Nanobody variants against an archaeal ArnR1-like protein

The starting design is a nanobody (VHH) that sets its three CDR loops and part of its framework against an archaeal ArnR1-like winged helix-turn-helix domain-containing protein. All structures and binding effects here are computed, not measured, and may be mistaken.

Target sequence: MVKDYRSKTKIIADILESINQQGHAKPTKILLDANLSYDRLVKYLDMLVEKKLVERVENSETMYVLTEKGLEFLMEYKRFERFAAAFGLRL

Starting nanobody: QVQLVESGGALVQPGGSLRLSCAASGFTLTRGYARWYRQAPGKEREWVAGIWLALLNTKYEDSVKGRFTISRDDARNTVYLQMNSLKPEDTAVYYCAKLQSTRPGTAKLYWGQGTQVTVSS

Predicted complex (target, then binder):
């Protein structure tokens, strides 16, 4: 069976959702939740920090949290996803 | 000198109610993400509820939905956790925590000292 490919935006939403559920998230849990290789996750997290959607937690090993903009991005993504689903469209 | 102080923990009967308070000093609870966690004896600390203070978006762990309510009081610089229909499995030390940006790309998690909630007949 051929695996479905996710858009870059869907991958970002999956990462943000994993962080949102954990609050201050470890990469190992994000890796599992977002179904990514470690190398790919690191690249996404670096980009999300650069875009100010995610921040690194000070005084801890490699942990991540959403910014307010990160939460807003996730909320808008989920709102549009529900709207699209009303028309039978899957993001 | 950022500080969070929890209060309101008590011994209560099953089915009872408590309101926990998390008062902040050294910063205001107007933006960012405030959360309640709990830790039962011998278990890892687990997230219970959260509120994005500026957006007023709330979220709850499944086992407390419909029983617990997180809220904010700007005038008192305080976040509350209203706990209703308490069960023995809610017994834990309850901690509030707040994420605060410290510099670009970096945030710090500030913790309170915790308040003990015991639900027992």
């Amino acid at each position: 069976m051929v695996k479905d490919y996710r858009s870059k935006t869907k991958i970002i939403a999956d990462i943000l959702e994993s962080i949102n559920q954990q609050g201050h998230a470890k990469p190992t849990k994000i890796l599992l939740d977002a179904n990514l290789s470690y190398d790919r996750l690191v690249k996404y997290l670096d980009m999300l920090v650069e875009k100010k959607l995610v921040e690194r937690v000070e005084n801890s090993e490699t942990m991540y949290v959403l910014t307010e903009k990160g939460l807003e991005f996730l909320m808008e993504y989920k709102r549009f996803e529900r709207f699209a689903a009303a028309f039978g469209l899957r993001l | 000198q950022v500080q969070l102080v929890e209060s309101g923990g008590a011994l209560v009967q099953p089915g009872g109610s408590l309101r926990l308070s998390c008062a902040a000093s050294g910063f205001t609870l107007t933006r960012g993400y405030a959360r309640w966690y709990r830790q039962a004896p011998g278990k890892e600390r687990e997230w219970v509820a959260g509120i994005w203070l500026a957006l007023l978006n709330t979220k709850y762990e499944d086992s407390v939905k419909g029983r617990f309510t997180i809220s904010r009081d700007d005038a008192r610089n305080t976040v509350y956790l209203q706990m209703n229909s308490l069960k023995p499995e809610d017994t834990a030390v309850y901690y509030c925590a707040k994420l605060q940006s410290t510099r670009p790309g970096t945030a710090k998690l500030y913790w309170g000292q915790g308040t003990q909630v015991t639900v027992s007949s």

Numbering is sequential along each chain, not by an antibody scheme. In CDR3, Gly105 and Ala107 pair with the target's backbone at Arg56 and Glu58, Ser101 hydrogen-bonds to target Glu55, and Arg103 forms a salt bridge with target Glu58. Arg31 and Gly32 of CDR1 engage target Glu68, while Trp52 of CDR2 lies across target Leu66, Thr67, Glu68 and Leu71. The nanobody's Tyr37, Leu109 and Trp111 gather around target His24.

1. What happens on changing threonine 106 to leucine in CDR3? Prediction: Computed binding is about the same, and the starting design remains the parent, the best design so far. Leucine keeps threonine's contact with target Glu58 and also reaches target Arg56, but Arg103 loses its salt bridge. The gain and loss may offset each other.

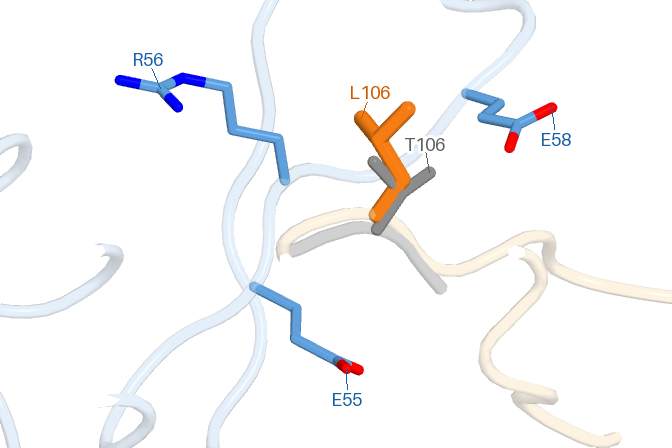
Threonine 106 to leucine, with the old side chain gray, the new one orange, and target Glu55, Arg56 and Glu58 blue. Each close-up shows one of several predicted models, with close polar atoms joined by dashes; only those that persist from model to model count as bonds in the text.

2. How does leucine 99 to threonine, in CDR3, compare? Prediction: Computed binding goes up, and this mutant becomes the parent. Both side chains rest against target Val65, so the smaller, more polar threonine appears sufficient there. Arg35 stops packing against target Gly23, but these contacts do not explain the gain.

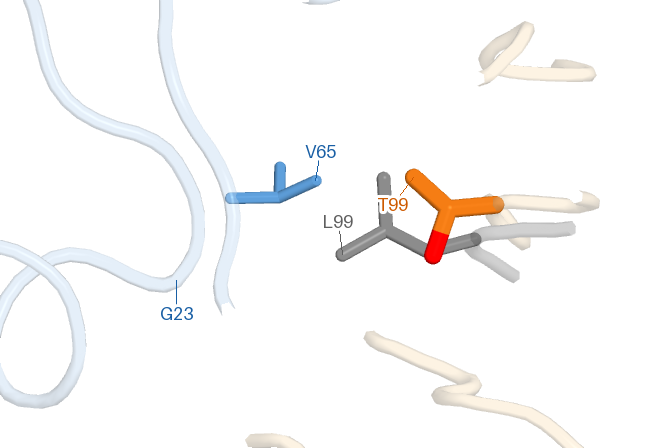
Leucine 99 to threonine, beside target Gly23 and Val65.

3. What follows from glycine 32 to tyrosine in CDR1? Prediction: The mutant is predicted to bind worse. Glycine's backbone hydrogen bond to target Glu68 disappears, and tyrosine finds no lasting partner. Also lost are Arg31's salt bridge, Arg35's hydrogen bond to the backbone of target Gly23, and Trp52's contact with target Thr67. A bulky ring probably disturbs a loop shape that glycine permits.

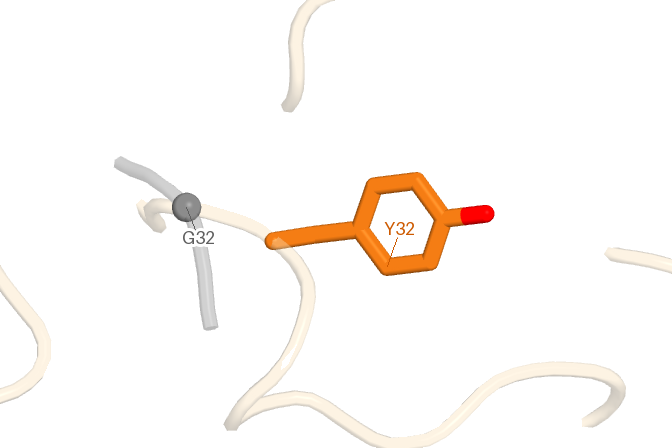
Glycine 32 to tyrosine, with the old binder laid onto the new pose and no target residue near enough to draw.

4. Suppose three edits come together, one per CDR: tyrosine 33 to glycine, alanine 54 to glycine and threonine 102 to valine. What results? Prediction: Computed binding goes down. Gly33 gains a backbone hydrogen bond to target Glu68, but Arg31 loses its salt bridge there. Valine lacks the hydroxyl that bonded to target Glu58, and position 54 stays marginal. No single edit can be assigned the loss.

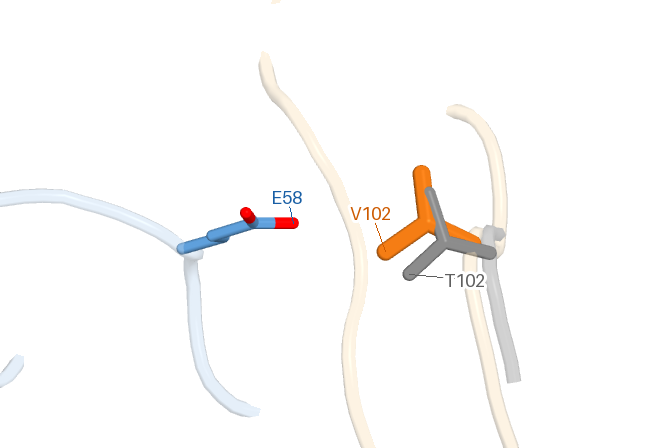
Threonine 102 to valine, next to target Glu58.

5. Does leucine 55 to histidine, in CDR2, make a difference? Prediction: Computed binding holds roughly level, so the parent stays. Leucine only grazes target Leu71 and Glu72, whereas histidine hydrogen-bonds to target Glu68 in a shifted pose. The framework gains contacts with target Asn20, Gln22 and Gly23, while Arg31 and Gly32 release target Glu68, apparently an even trade.

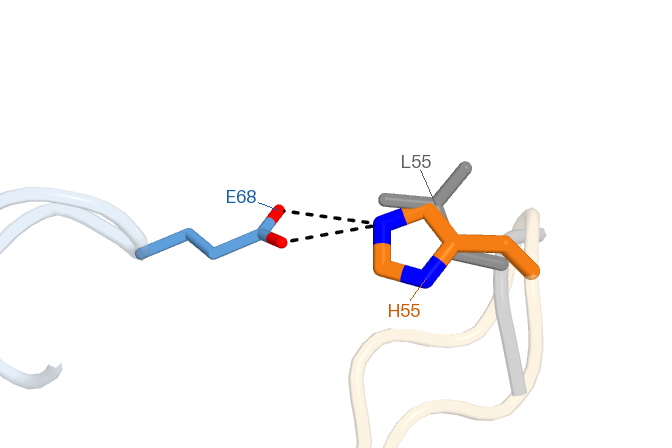
Leucine 55 to histidine near target Glu68, with the old binder laid onto the new pose.

6. What comes of combining glycine 105 to methionine, threonine 106 to tryptophan and leucine 109 to glutamine in CDR3? Prediction: Computed binding goes down sharply, and no reliable pose emerges. In the parent, these positions meet target Arg56, Glu58 and His24, respectively. Added bulk may disrupt the backbone pairing, though the three effects cannot be separated.

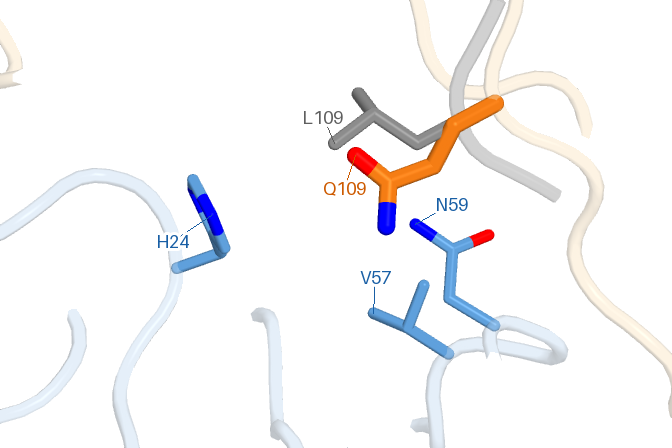
Leucine 109 to glutamine, laid onto the parent's pose, with target His24, Val57 and Asn59.

7. How does leucine 109 to glutamate fare by itself? Prediction: It is predicted to bind worse. Glutamate still lies against target His24 and adds a hydrogen bond to it, but Arg35 loses its bond to target Gly23, and Thr102 its packing against target Glu58. Drawing a charge out of water may cost more than the new bond returns.

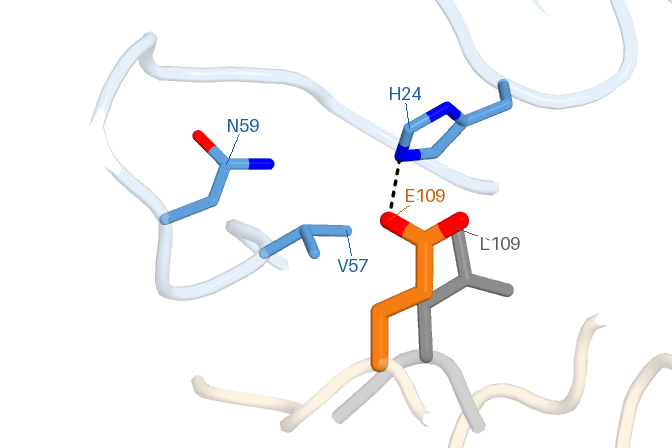
Leucine 109 to glutamate, among target His24, Val57 and Asn59.

8. What if tryptophan 52 to glutamine in CDR2 accompanies threonine 106 to isoleucine and lysine 108 to tyrosine in CDR3? Prediction: This mutant is predicted to bind far worse and cannot be placed on the target with confidence. Removing the broad ring from target Leu66 and Leu71 is a plausible cause, but either edit near target Glu58 could contribute.

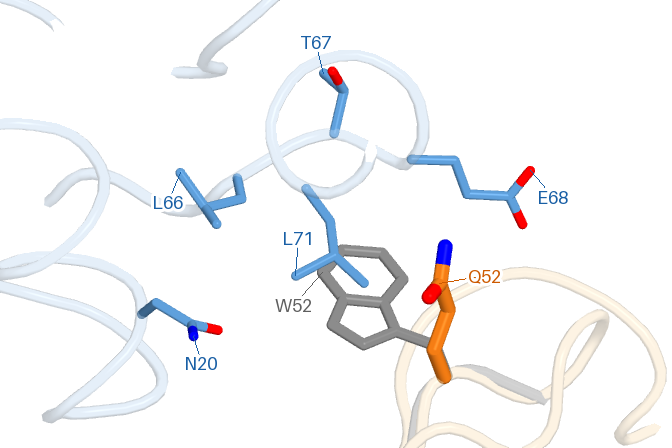
Tryptophan 52 to glutamine, laid onto the parent's pose, with target Leu66, Thr67, Glu68 and Leu71.

9. What is the effect of lysine 108 to asparagine in CDR3? Prediction: Computed binding goes down. Lysine only brushes target Glu58, and asparagine has no stable contact. Thr102 also loses its hydrogen bond to that glutamate, and Trp47 and Trp52 lose some packing. A positive charge may help near this acidic stretch even without a salt bridge.

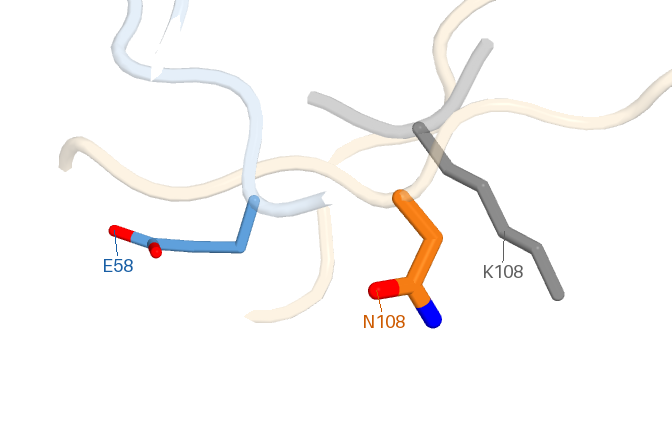
Lysine 108 to asparagine, near target Glu58.

10. Where does arginine 35 to serine, in CDR1, lead? Prediction: The mutant is predicted to bind better and becomes the parent. Arginine's hydrogen bond to the backbone of target Gly23 gives way to a faint contact with target His24. Meanwhile Tyr33 settles against target His24 and Val65, and Trp52 hydrogen-bonds to the backbone of target Leu66. The short side chain seems to make room for these neighbours, at the cost of some framework packing.

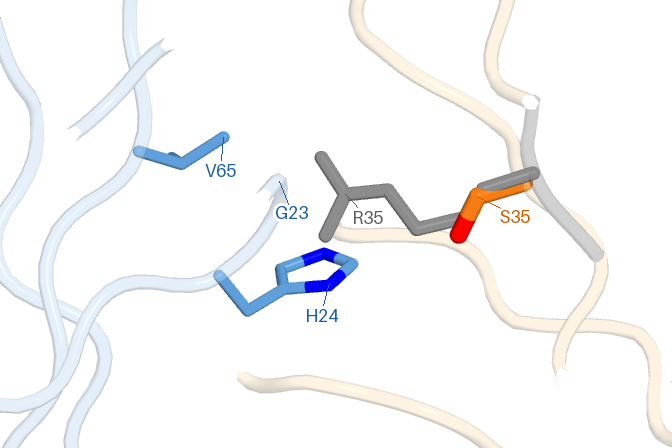
Arginine 35 to serine, with target Gly23, His24 and Val65.

11. On this parent, what does tryptophan 52 to asparagine do? Prediction: Computed binding goes down steeply. Asparagine keeps only the contact with target Leu71, giving up target Leu66 and Glu68, and Tyr33 comes away from target His24 and Val65. In this setting, a small polar side chain seems unable to cover the patch.

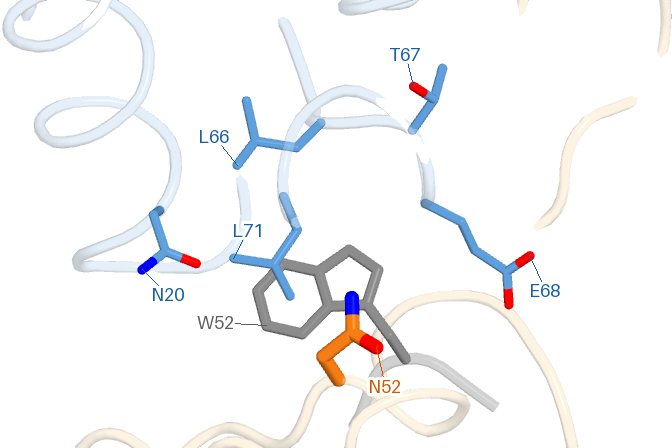
Tryptophan 52 to asparagine, facing target Leu66, Thr67, Glu68 and Leu71.

12. How do serine 35 to histidine, tryptophan 52 to methionine and serine 101 to asparagine act together? Prediction: The combination is predicted to bind worse. His35 leans on target His24, and Asn101 preserves the hydrogen bond to target Glu55. Methionine covers the same residues as tryptophan but cannot donate its hydrogen bond to target Leu66. Tyr33 leaves target Gly23 and His24. Which edit matters most is unresolved.

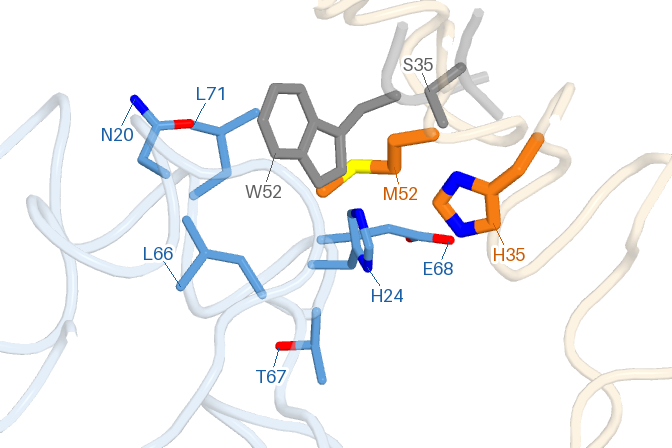
Tryptophan 52 to methionine and serine 35 to histidine, with target His24, Leu66, Glu68 and Leu71.

13. What about tryptophan 52 to tyrosine? Prediction: Computed binding is essentially unchanged, and the parent is kept. Tyrosine still covers target Leu66 and Leu71, though the hydrogen bond and the contact with target Glu68 are gone. Tyr37 regains packing against target His24. An aromatic face over the two leucines may supply much of what tryptophan offers.

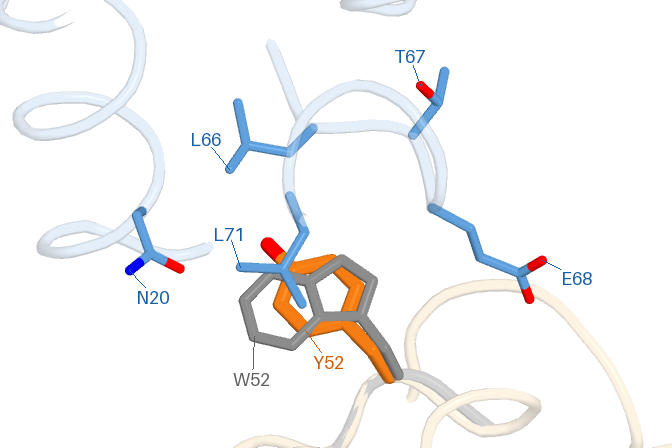
Tryptophan 52 to tyrosine, beside target Leu66, Thr67, Glu68 and Leu71.

14. How does the design respond to leucine 109 to threonine? Prediction: Computed binding goes down. Threonine retains the packing against target His24 and a backbone hydrogen bond to target Asn59, and adds a bond to the histidine. However, Gly32 lets go of target Glu68, and Tyr33 of target Val65. As with glutamate, a polar bond seems a poor substitute for leucine's nonpolar surface.

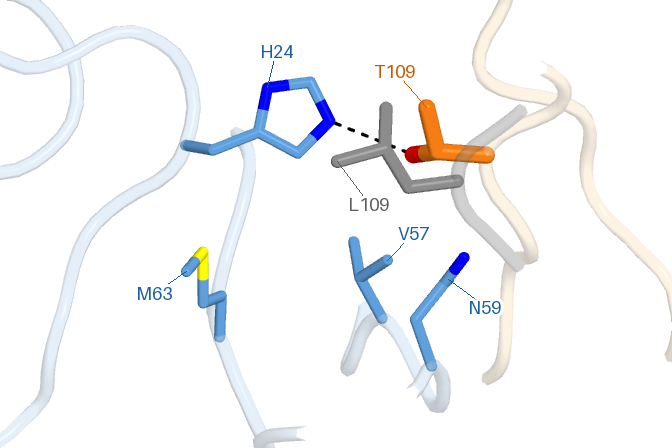
Leucine 109 to threonine, with target His24, Val57, Asn59 and Met63.

15. What happens with arginine 103 to asparagine in CDR3? Prediction: This mutant is predicted to bind worse. The salt bridge to target Glu58 vanishes, and the shorter, neutral side chain makes no steady contact. Charge attraction is the likely explanation. Mutant 1 loses the same bridge without a net penalty, but it keeps the charge and adds packing.

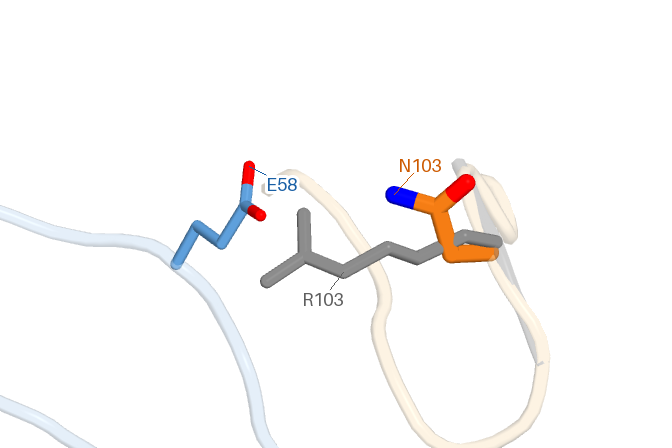
Arginine 103 to asparagine, near target Glu58.

16. What results from tyrosine 33 to leucine, tryptophan 52 to asparagine and threonine 102 to isoleucine together? Prediction: Computed binding goes up, making this the parent. The pose shifts: where Tyr33 met target Gly23, His24 and Val65, Leu33 lies on target Thr67, Glu68 and Leu71. Asn52 touches target Glu68, and Ile102 packs against target Glu58, where threonine had no lasting hold. Framework Tyr37 and Glu44 engage target Gln22, while Arg31 and Gly32 release target Glu68. Leucine may take over part of tryptophan's role, which would explain the contrast with mutant 11, but no edit can take sole credit.

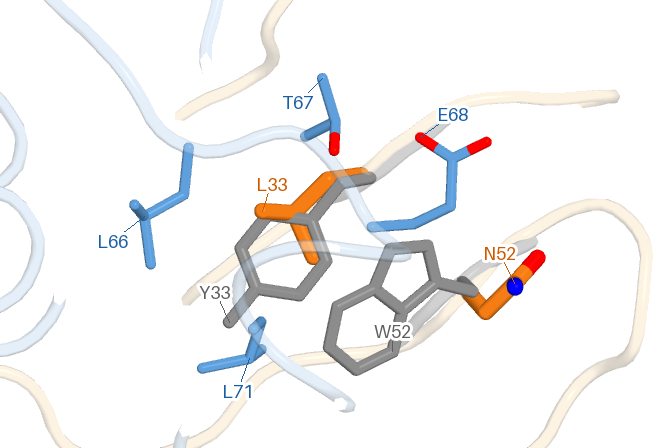
Tyrosine 33 to leucine and tryptophan 52 to asparagine near target Leu66, Thr67, Glu68 and Leu71, with the old binder laid onto the new pose.

17. What does alanine 107 to threonine do in CDR3? Prediction: The mutant is predicted to bind much worse, with no dependable pose, and the parent stands. Alanine sits against target Glu55 while its backbone pairs with target Arg56 and Glu58. A branched side chain probably does not fit where the chains run so close.

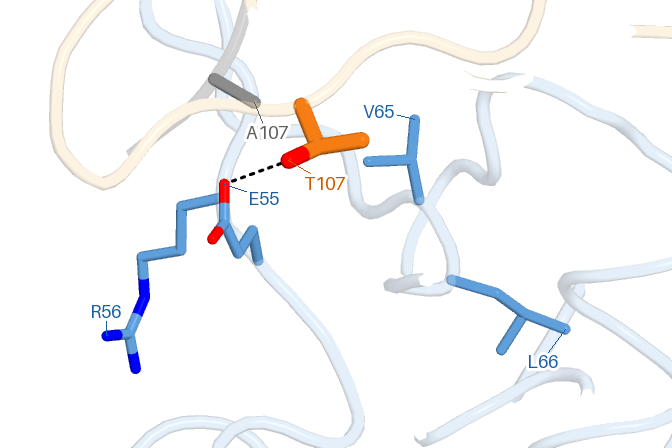
Alanine 107 to threonine, with target Glu55, Arg56, Val65 and Leu66.

The best design overall is mutant 16, predicted to bind far better than the start, with a confidently modelled interface. It carries tyrosine 33 to leucine, arginine 35 to serine, tryptophan 52 to asparagine, leucine 99 to threonine and threonine 102 to isoleucine.

Final nanobody: QVQLVESGGALVQPGGSLRLSCAASGFTLTRGLASWYRQAPGKEREWVAGINLALLNTKYEDSVKGRFTISRDDARNTVYLQMNSLKPEDTAVYYCAKTQSIRPGTAKLYWGQGTQVTVSS

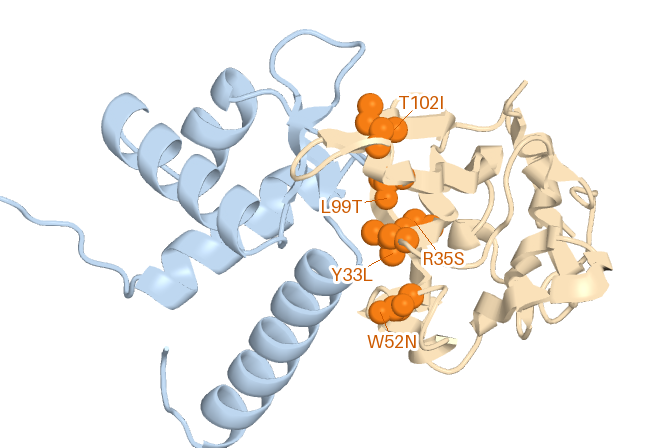
The final complex, with the target pale blue, the nanobody pale orange, and side chains that differ from the start as orange spheres.

Against this target, the predictions favor a CDR3 that pairs with the backbone of target Arg56 and Glu58 through small residues, Gly105 and Ala107. They favor a hydrogen-bonding side chain at 101 for target Glu55, positive charges at 103 and 108 near target Glu58, threonine at 99 against target Val65, leucine at 109 against target His24, and a small residue at 35.

The patch around target Leu71 appears to need nonpolar cover, from an aromatic ring at 52 or, in the final pose, from Leu33 and Trp47. That pose also draws on the framework: Tyr37, Glu44 and Arg45 meet target Gln22, and Asp62 forms a salt bridge with target Arg82, as Lys59 of CDR2 does with target Glu76. The predictions argue against enlarging 107, making 109 polar, removing CDR3's positive charges, placing a bulky ring at 32 in the earlier pose, or giving up the ring at 52 with nothing else to cover its patch.